Designing a minibinder against a Flavobacterium DUF3859 protein

A glutamate, flanked by a second glutamate and a phenylalanine, sits midway along a strand where acidic and hydrophobic side chains mix. That strand runs through the site considered here, on a DUF3859 domain-containing protein from Flavobacterium.

Target sequence: MKIVDHKQTWEGFFTYPSDDDYSDQDLEVTFKMELIFNENSFTGTSRDSESEHIFEEPTIVKGFIEDNKISFILNYPCYYYRDEDGNIQIDKDLPHPIVEYLGYYDEYEKKYSGTWEIIIHEEKISEDNFLEEFIYGDFEMQRIK

Starting minibinder, 70 residues: MVTREEAIEIAKEIARKYGVNTDEVEVEISVDENGELWWDVYFPLEKSPFPSPFAFGARPLRVRIPIRIN

Predicted complex (target, then binder):
């Protein structure tokens, strides 16, 4: 395995869950990432077609590629969400929850694809057991430079 | 060591306390950052039992139980 190109540009999109009327209407949000690799791990920034109109600051990215798996987190500048009417709401005083991406390389399409998750409620039930409520969607991405 | 069937029953008991329908479950194994194995037991939800600023979409519930319990 070669760990060669330290600076890379990646492009892709993510989708919202399909069982909400607003999610069905907003199928794909495109994004572009500028990543810096150290061996198999990377850090960088992302800008997507949804949040770039909201924030001047880029979204922070950190993750790794191992074997055929890509795994990374996104940290938006602050809390935002789409309300019941599909409008973007922002609260600059609240942190956005971490968005977790996990995907696998598709040799045929030459792209990574998988899912993203946000844990929206987490409760420790016992010393060892956890209960989590989350939202999720799909994504795909590929290196372009 | 917690078996798949034991994990399902533990997760159902927990989920019932929140009024969640436990008739249909999905079970997966996951690995955390420390290499530890977990049973992830998923329950489909149409309505969240928790208040949340996120108003969006279906929100499945997941109960995580470590496979190795002493």
């Amino acid at each position: 395995m070669k760990i060669v190109d330290h600076k890379q540009t990646w492009e892709g999109f993510f989708t919202y869950p399909s069982d909400d009327d607003y999610s069905d209407q907003d199928l794909e949000v495109t994004f572009k990432m500028e990543l810096i690799f150290n061996e198999n791990s990377f850090t960088g920034t992302s800008r997507d077609s949804e949040s770039e109109h909201i924030f001047e600051e880029p979204t922070i990215v950190k993750g790794f590629i191992e074997d055929n798996k890509i795994s990374f987190i996104l940290n938006y500048p602050c809390y935002y969400y789409r309300d019941e009417d599909g409008n973007i709401q922002i609260d600059k005083d609240l942190p956005h929850p971490i968005v977790e991406y996990l995907g696998y390389y598709d040799e045929y399409e030459k792209k990574y694809s998988g899912t993203w998750e946000i844990i929206i409620h987490e409760e420790k039930i016992s010393e060892d057991n956890f209960l989590e409520e989350f939202i999720y969607g799909d994504f795909e991405m590929q290196r372009i430079k | 060591m917690v078996t798949r069937e034991e994990a399902i029953e533990i997760a159902k008991e927990i989920a019932r306390k929140y009024g969640v329908n436990t008739d249909e479950v999905e079970v997966e194994i996951s690995v955390d950052e420390n290499g530890e194995l977990w049973w992830d037991v998923y329950f489909p939800l149409e309505k969240s039992p928790f208040p949340s600023p996120f108003a969006f979409g279906a929100r499945p519930l997941r109960v995580r139980i470590p496979i190795r319990i002493n």

The glutamate is target E133. Every mutation is in the binder, and each mutant is compared with the parent sequence, meaning the best design up to that point. All structures and effects are computed predictions, untested by experiment.

Mutant 1. V63->Y, in the binder's third strand, is predicted to leave binding about the same. Neither version docks reliably, so there are no contacts to interpret. The starting design remains the parent sequence.

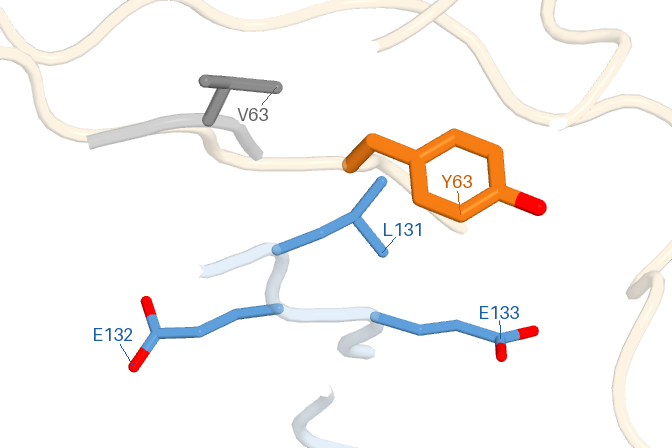
V63->Y near target L131, E132 and E133, with the old binder overlaid on the new pose (old side chain gray, new one orange, target residues blue). Each close-up shows one of several predicted models, with close polar atoms joined by dashes; the description keeps to bonds found in a majority of the models.

Mutant 2. F54->V, in a binder loop, is predicted to strengthen binding. The binder now takes a well-defined position, with its V54 against target Y81 and I135. A compact hydrophobic side chain may fit this patch more easily than a phenyl ring. This becomes the parent sequence.

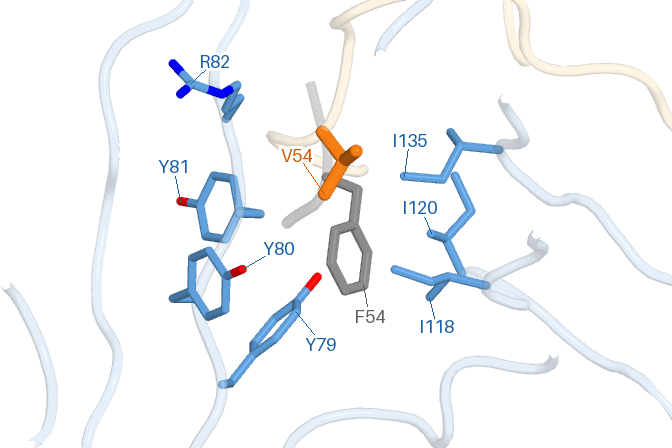
F54->V among target Y79, Y81, I120 and I135.

Mutant 3. S48->L, in the same loop, weakens predicted binding and is dropped. The serine hydrogen-bonds to target E133, whereas the mutant has no dependable placement. Leucine cannot donate that bond and probably crowds the carboxylate.

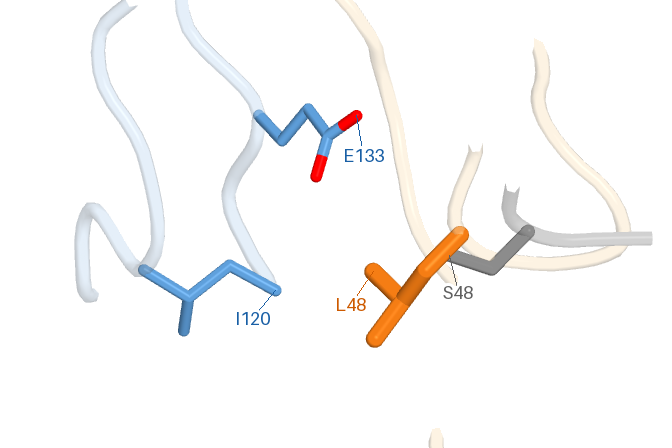
S48->L beside target I120 and E133.

Mutant 4. With F50->R, also in the loop, binding is predicted to weaken greatly. The phenylalanine lies against target H121, L131 and E133, and with arginine the docking becomes uncertain. Despite the nearby acid, this surface seems to prefer a flat nonpolar ring to a positive charge. The binder keeps F50.

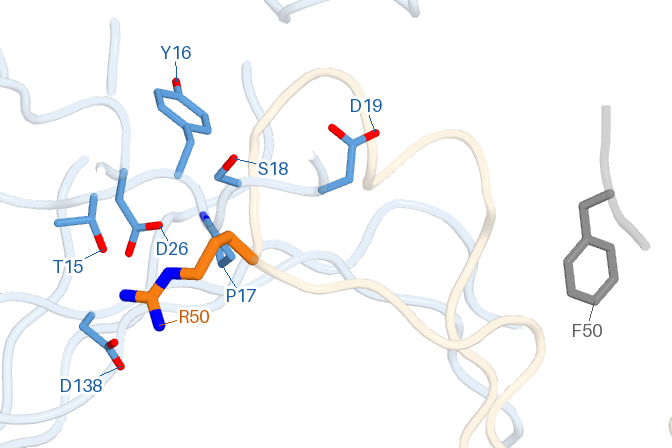
F50->R overlaid on the earlier pose, with target Y16, P17, D19 and D26.

Mutant 5. Y18->K, in the first helix, is predicted to weaken binding sharply and is set aside. The tyrosine hydrogen-bonds to target E123 and rests against both it and L131. Lysine could in principle pair with the glutamate, yet no convincing complex forms, which suggests that the ring's packing matters.

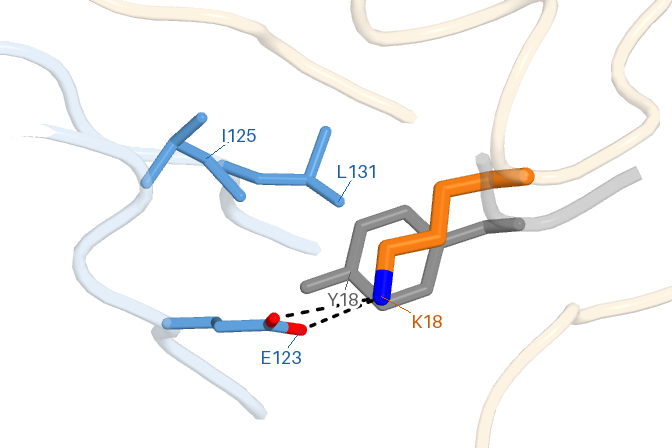
Y18->K near target E123, I125 and L131.

Mutant 6. The loop pair F50->K/G57->S greatly weakens predicted binding, and neither mutation is kept. In the parent sequence, F50 covers target H121, L131 and E133, while G57 only grazes target P17. The mutant cannot be placed reliably. Losing the ring is a plausible cause given mutant 4, though the serine may contribute.

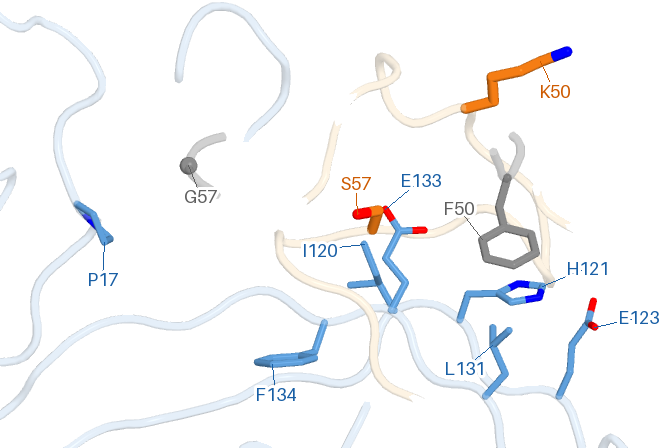
F50->K/G57->S overlaid on the earlier pose, with target P17, H121, L131 and E133.

Mutant 7. P60->K, in the third strand, is predicted to strengthen binding greatly. Like the proline, the lysine makes a backbone hydrogen bond with target F134 and contacts F134 and Y136. It also takes over a salt bridge to target E117 from binder R62. Binder A55 gains a backbone bond to target R82 and contact with D83, and binder A58 reaches target P17. Meanwhile, binder Y42 and R59 lose their packing against target F134 and I120, respectively. Proline generally suits strands poorly, so its removal may help the segment settle. This is the new parent sequence.

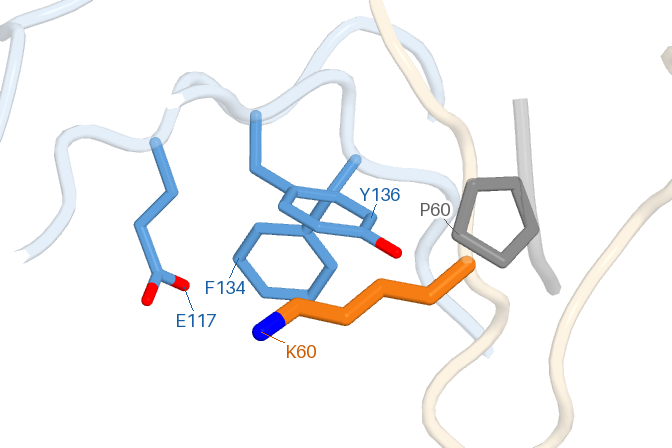
P60->K beside target E117, F134 and Y136.

Mutant 8. K60->R is predicted to weaken binding, so the lysine stays. Arginine preserves the backbone bond and the contacts with target F134 and Y136, and binder Y42 regains target F134. However, the bridge to target E117 disappears without a replacement. Equal charge does not guarantee equal geometry.

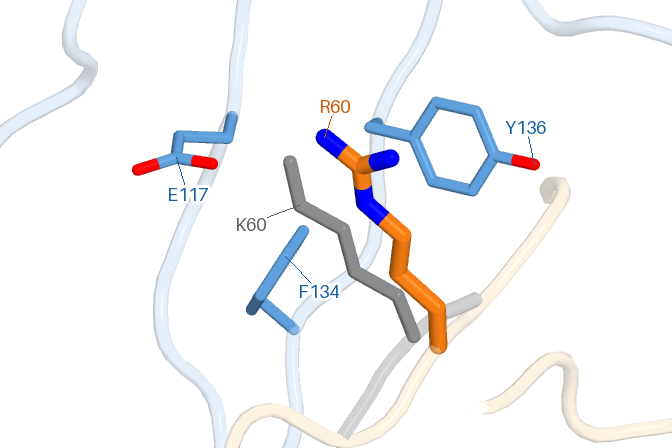
K60->R with target E117, F134 and Y136.

Mutant 9. For the loop mutations L45->A/P49->I, the prediction is weaker binding. Alanine gives up the leucine's contact with target E133. Binder I49 now packs against that glutamate, the backbones of I49 and F50 hydrogen-bond to it, and F50 also reaches target E123. Binder S48, however, loses its bond to E133. The new contacts apparently fail to compensate, although the two mutations cannot be judged separately. Both are discarded.

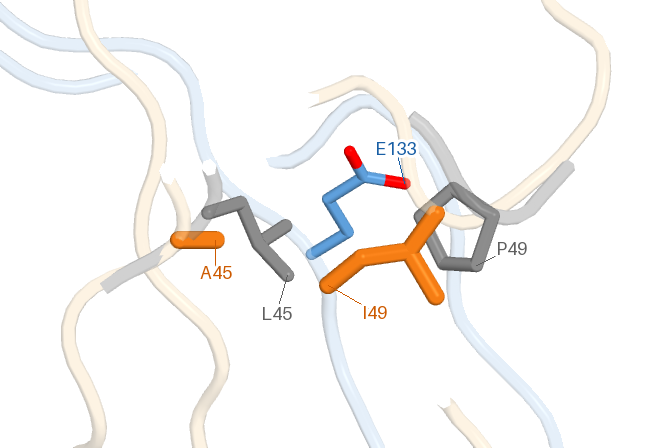
L45->A/P49->I around target E133.

Mutant 10. I14->V/R64->E, in the first helix and third strand, leaves predicted binding essentially unchanged. Valine holds target I125 but loses N129. Glutamate keeps the backbone bond to target F130, but gives up packing on F130 and E132 and brings a like charge near E132. Other shifts may offset this, including binder R62 bridging to target E117 and binder Y42 meeting target F134. The parent sequence stands.

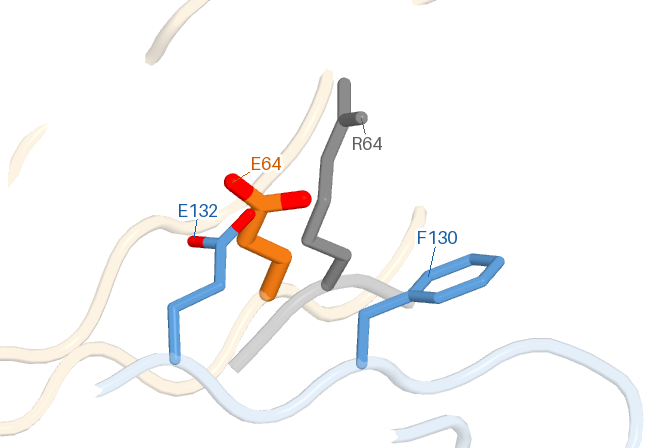
R64->E beside target F130 and E132.

Mutant 11. K60->E is predicted to make little difference to binding and is not adopted. The backbone bond and the packing against target F134 and Y136 survive. The lysine's bridge to target E117 goes, but binder R62 takes it up, and binder Y42 contacts target F134. This tolerance of charge reversal suggests that mutant 7 owes more to losing proline than to gaining positive charge.

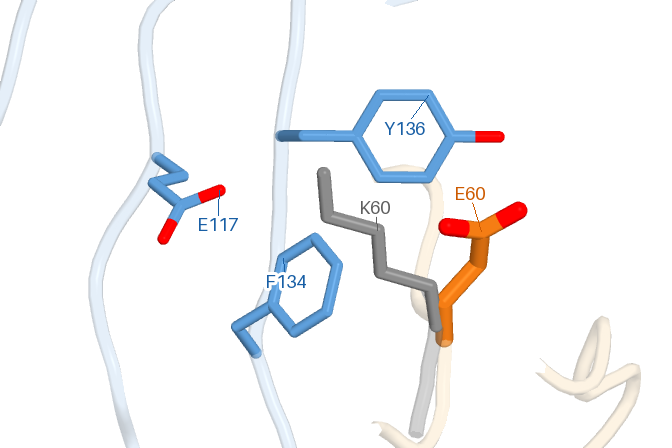
K60->E near target E117, F134 and Y136.

Mutant 12. S48->I/K60->F is predicted to weaken binding severely and is rejected. It removes the side chains that hydrogen-bond to target E133 and pair with target E117, and no trustworthy docking remains. The result echoes mutant 3, but either mutation could be responsible.

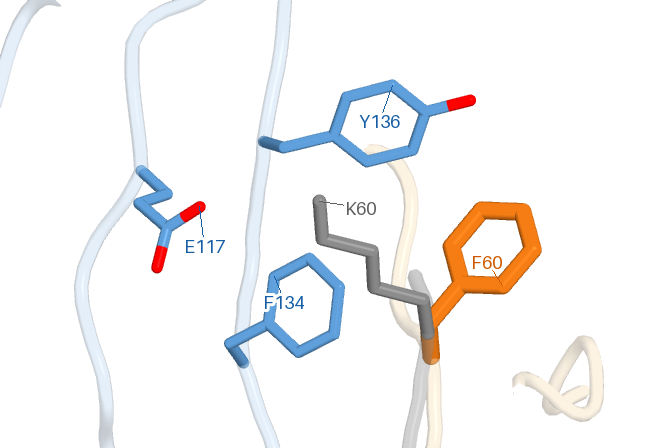
K60->F with target E117, F134 and Y136.

Mutant 13. Y18->F/A58->V, in the helix and loop, weakens predicted binding and is not carried forward. Phenylalanine still contacts target I125 and L131 but touches E123 without a hydrogen bond. Valine retains the alanine's contacts with target P17 and Y136. The missing hydroxyl is a reasonable suspect, though valine's extra bulk cannot be excluded.

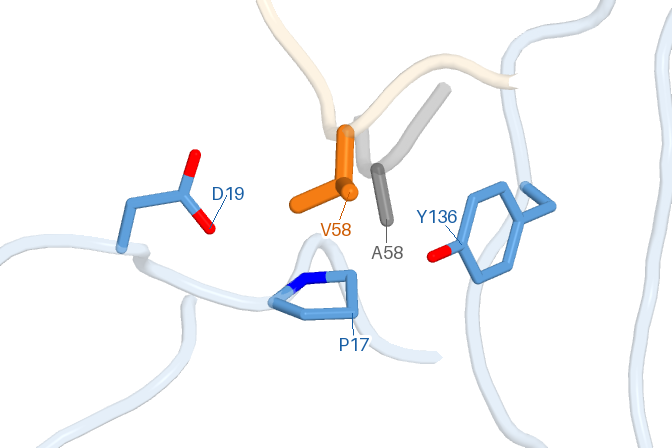
A58->V near target P17, D19 and Y136.

Mutant 14. L37->E/Y42->E, both in the second strand, is predicted to strengthen binding. Binder position 37 has no lasting target contact in either form. Binder E42 packs against target F134, which the tyrosine only brushes, but sits near the like charge of target E117. Binder R62 regains its bridge to E117, while binder V54 loses target I135 and binder A55 loses target R82 and D83. These mixed changes do not clearly explain the gain. Both mutations enter the parent sequence.

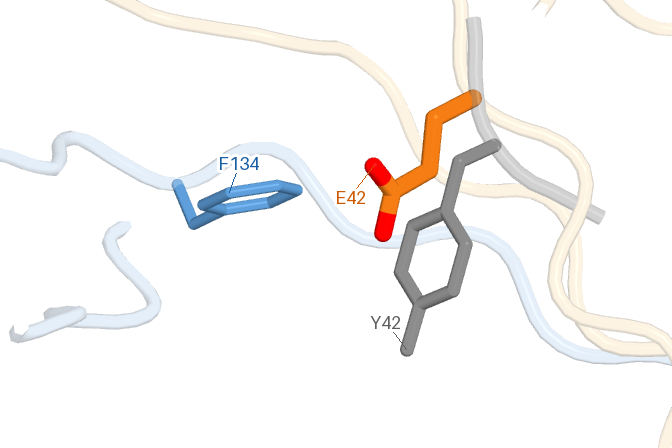
Y42->E beside target F134.

Mutant 15. With R62->L/R64->T, in the third strand, binding is predicted to weaken. The backbone bonds to target E132 and F130 persist, but binder position 62 loses its salt bridges to target E117 and E132, and both positions stop packing against E132. Some loop contacts return, apparently too little to replace the charge pairing. Both arginines stay.

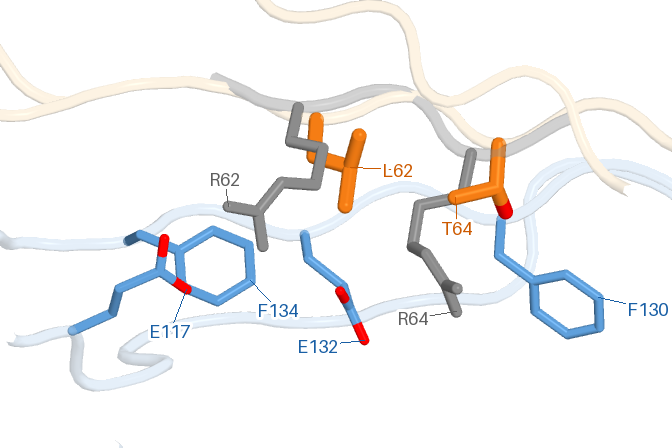
R62->L/R64->T with target E117, F130, E132 and F134.

Mutant 16. I14->W, in the first helix, leaves predicted binding much as it is. Either side chain rests on target I125, and the larger ring finds no additional partner. The isoleucine is retained.

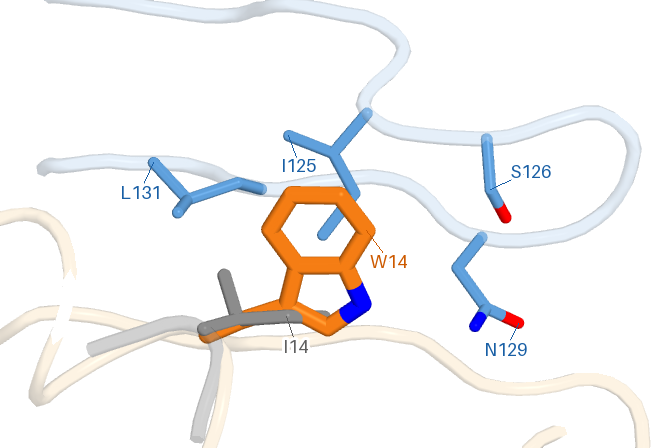
I14->W near target I125, S126, N129 and L131.

The best design overall is mutant 14, which carries L37->E/Y42->E/F54->V/P60->K and is predicted to bind far more strongly than the start.

Final sequence: MVTREEAIEIAKEIARKYGVNTDEVEVEISVDENGEEWWDVEFPLEKSPFPSPVAFGARKLRVRIPIRIN

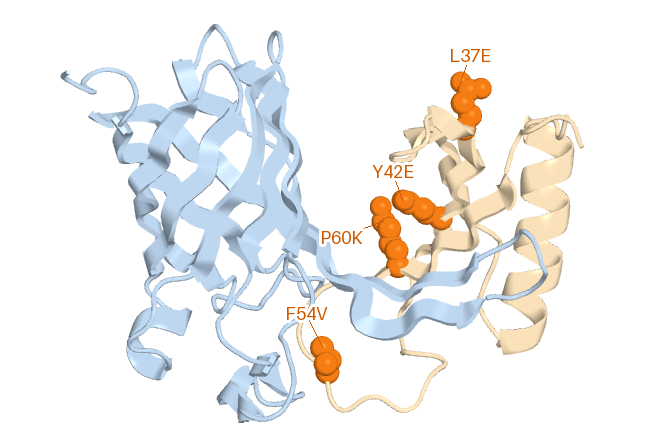
The final complex, with the target pale blue, the binder pale orange and the side chains that differ from the start as orange spheres.

The predictions favor a binder that pairs its backbone with the target's strand: binder A58, K60, R62 and R64 bond to target Y136, F134, E132 and F130, respectively. Binder position 60 accepts lysine or glutamate, while proline and arginine fare worse. Positive side chains at binder positions 59 and 62 complement the acids, with R59 meeting target E133 and R62 meeting target E117 and E132.

Around that strand, the models favor a small hydrogen-bond donor at binder position 48 for target E133, and an aromatic ring at 50 for target H121 and L131. They also favor a compact hydrophobic residue at 54 for target Y81, and tyrosine at 18 for target E123, I125 and L131. They argue against bulky nonpolar residues at 48, against removing the arginines at 62 and 64 together, and against trading the rings at 18 or 50 for positive charges simply because the target is acidic.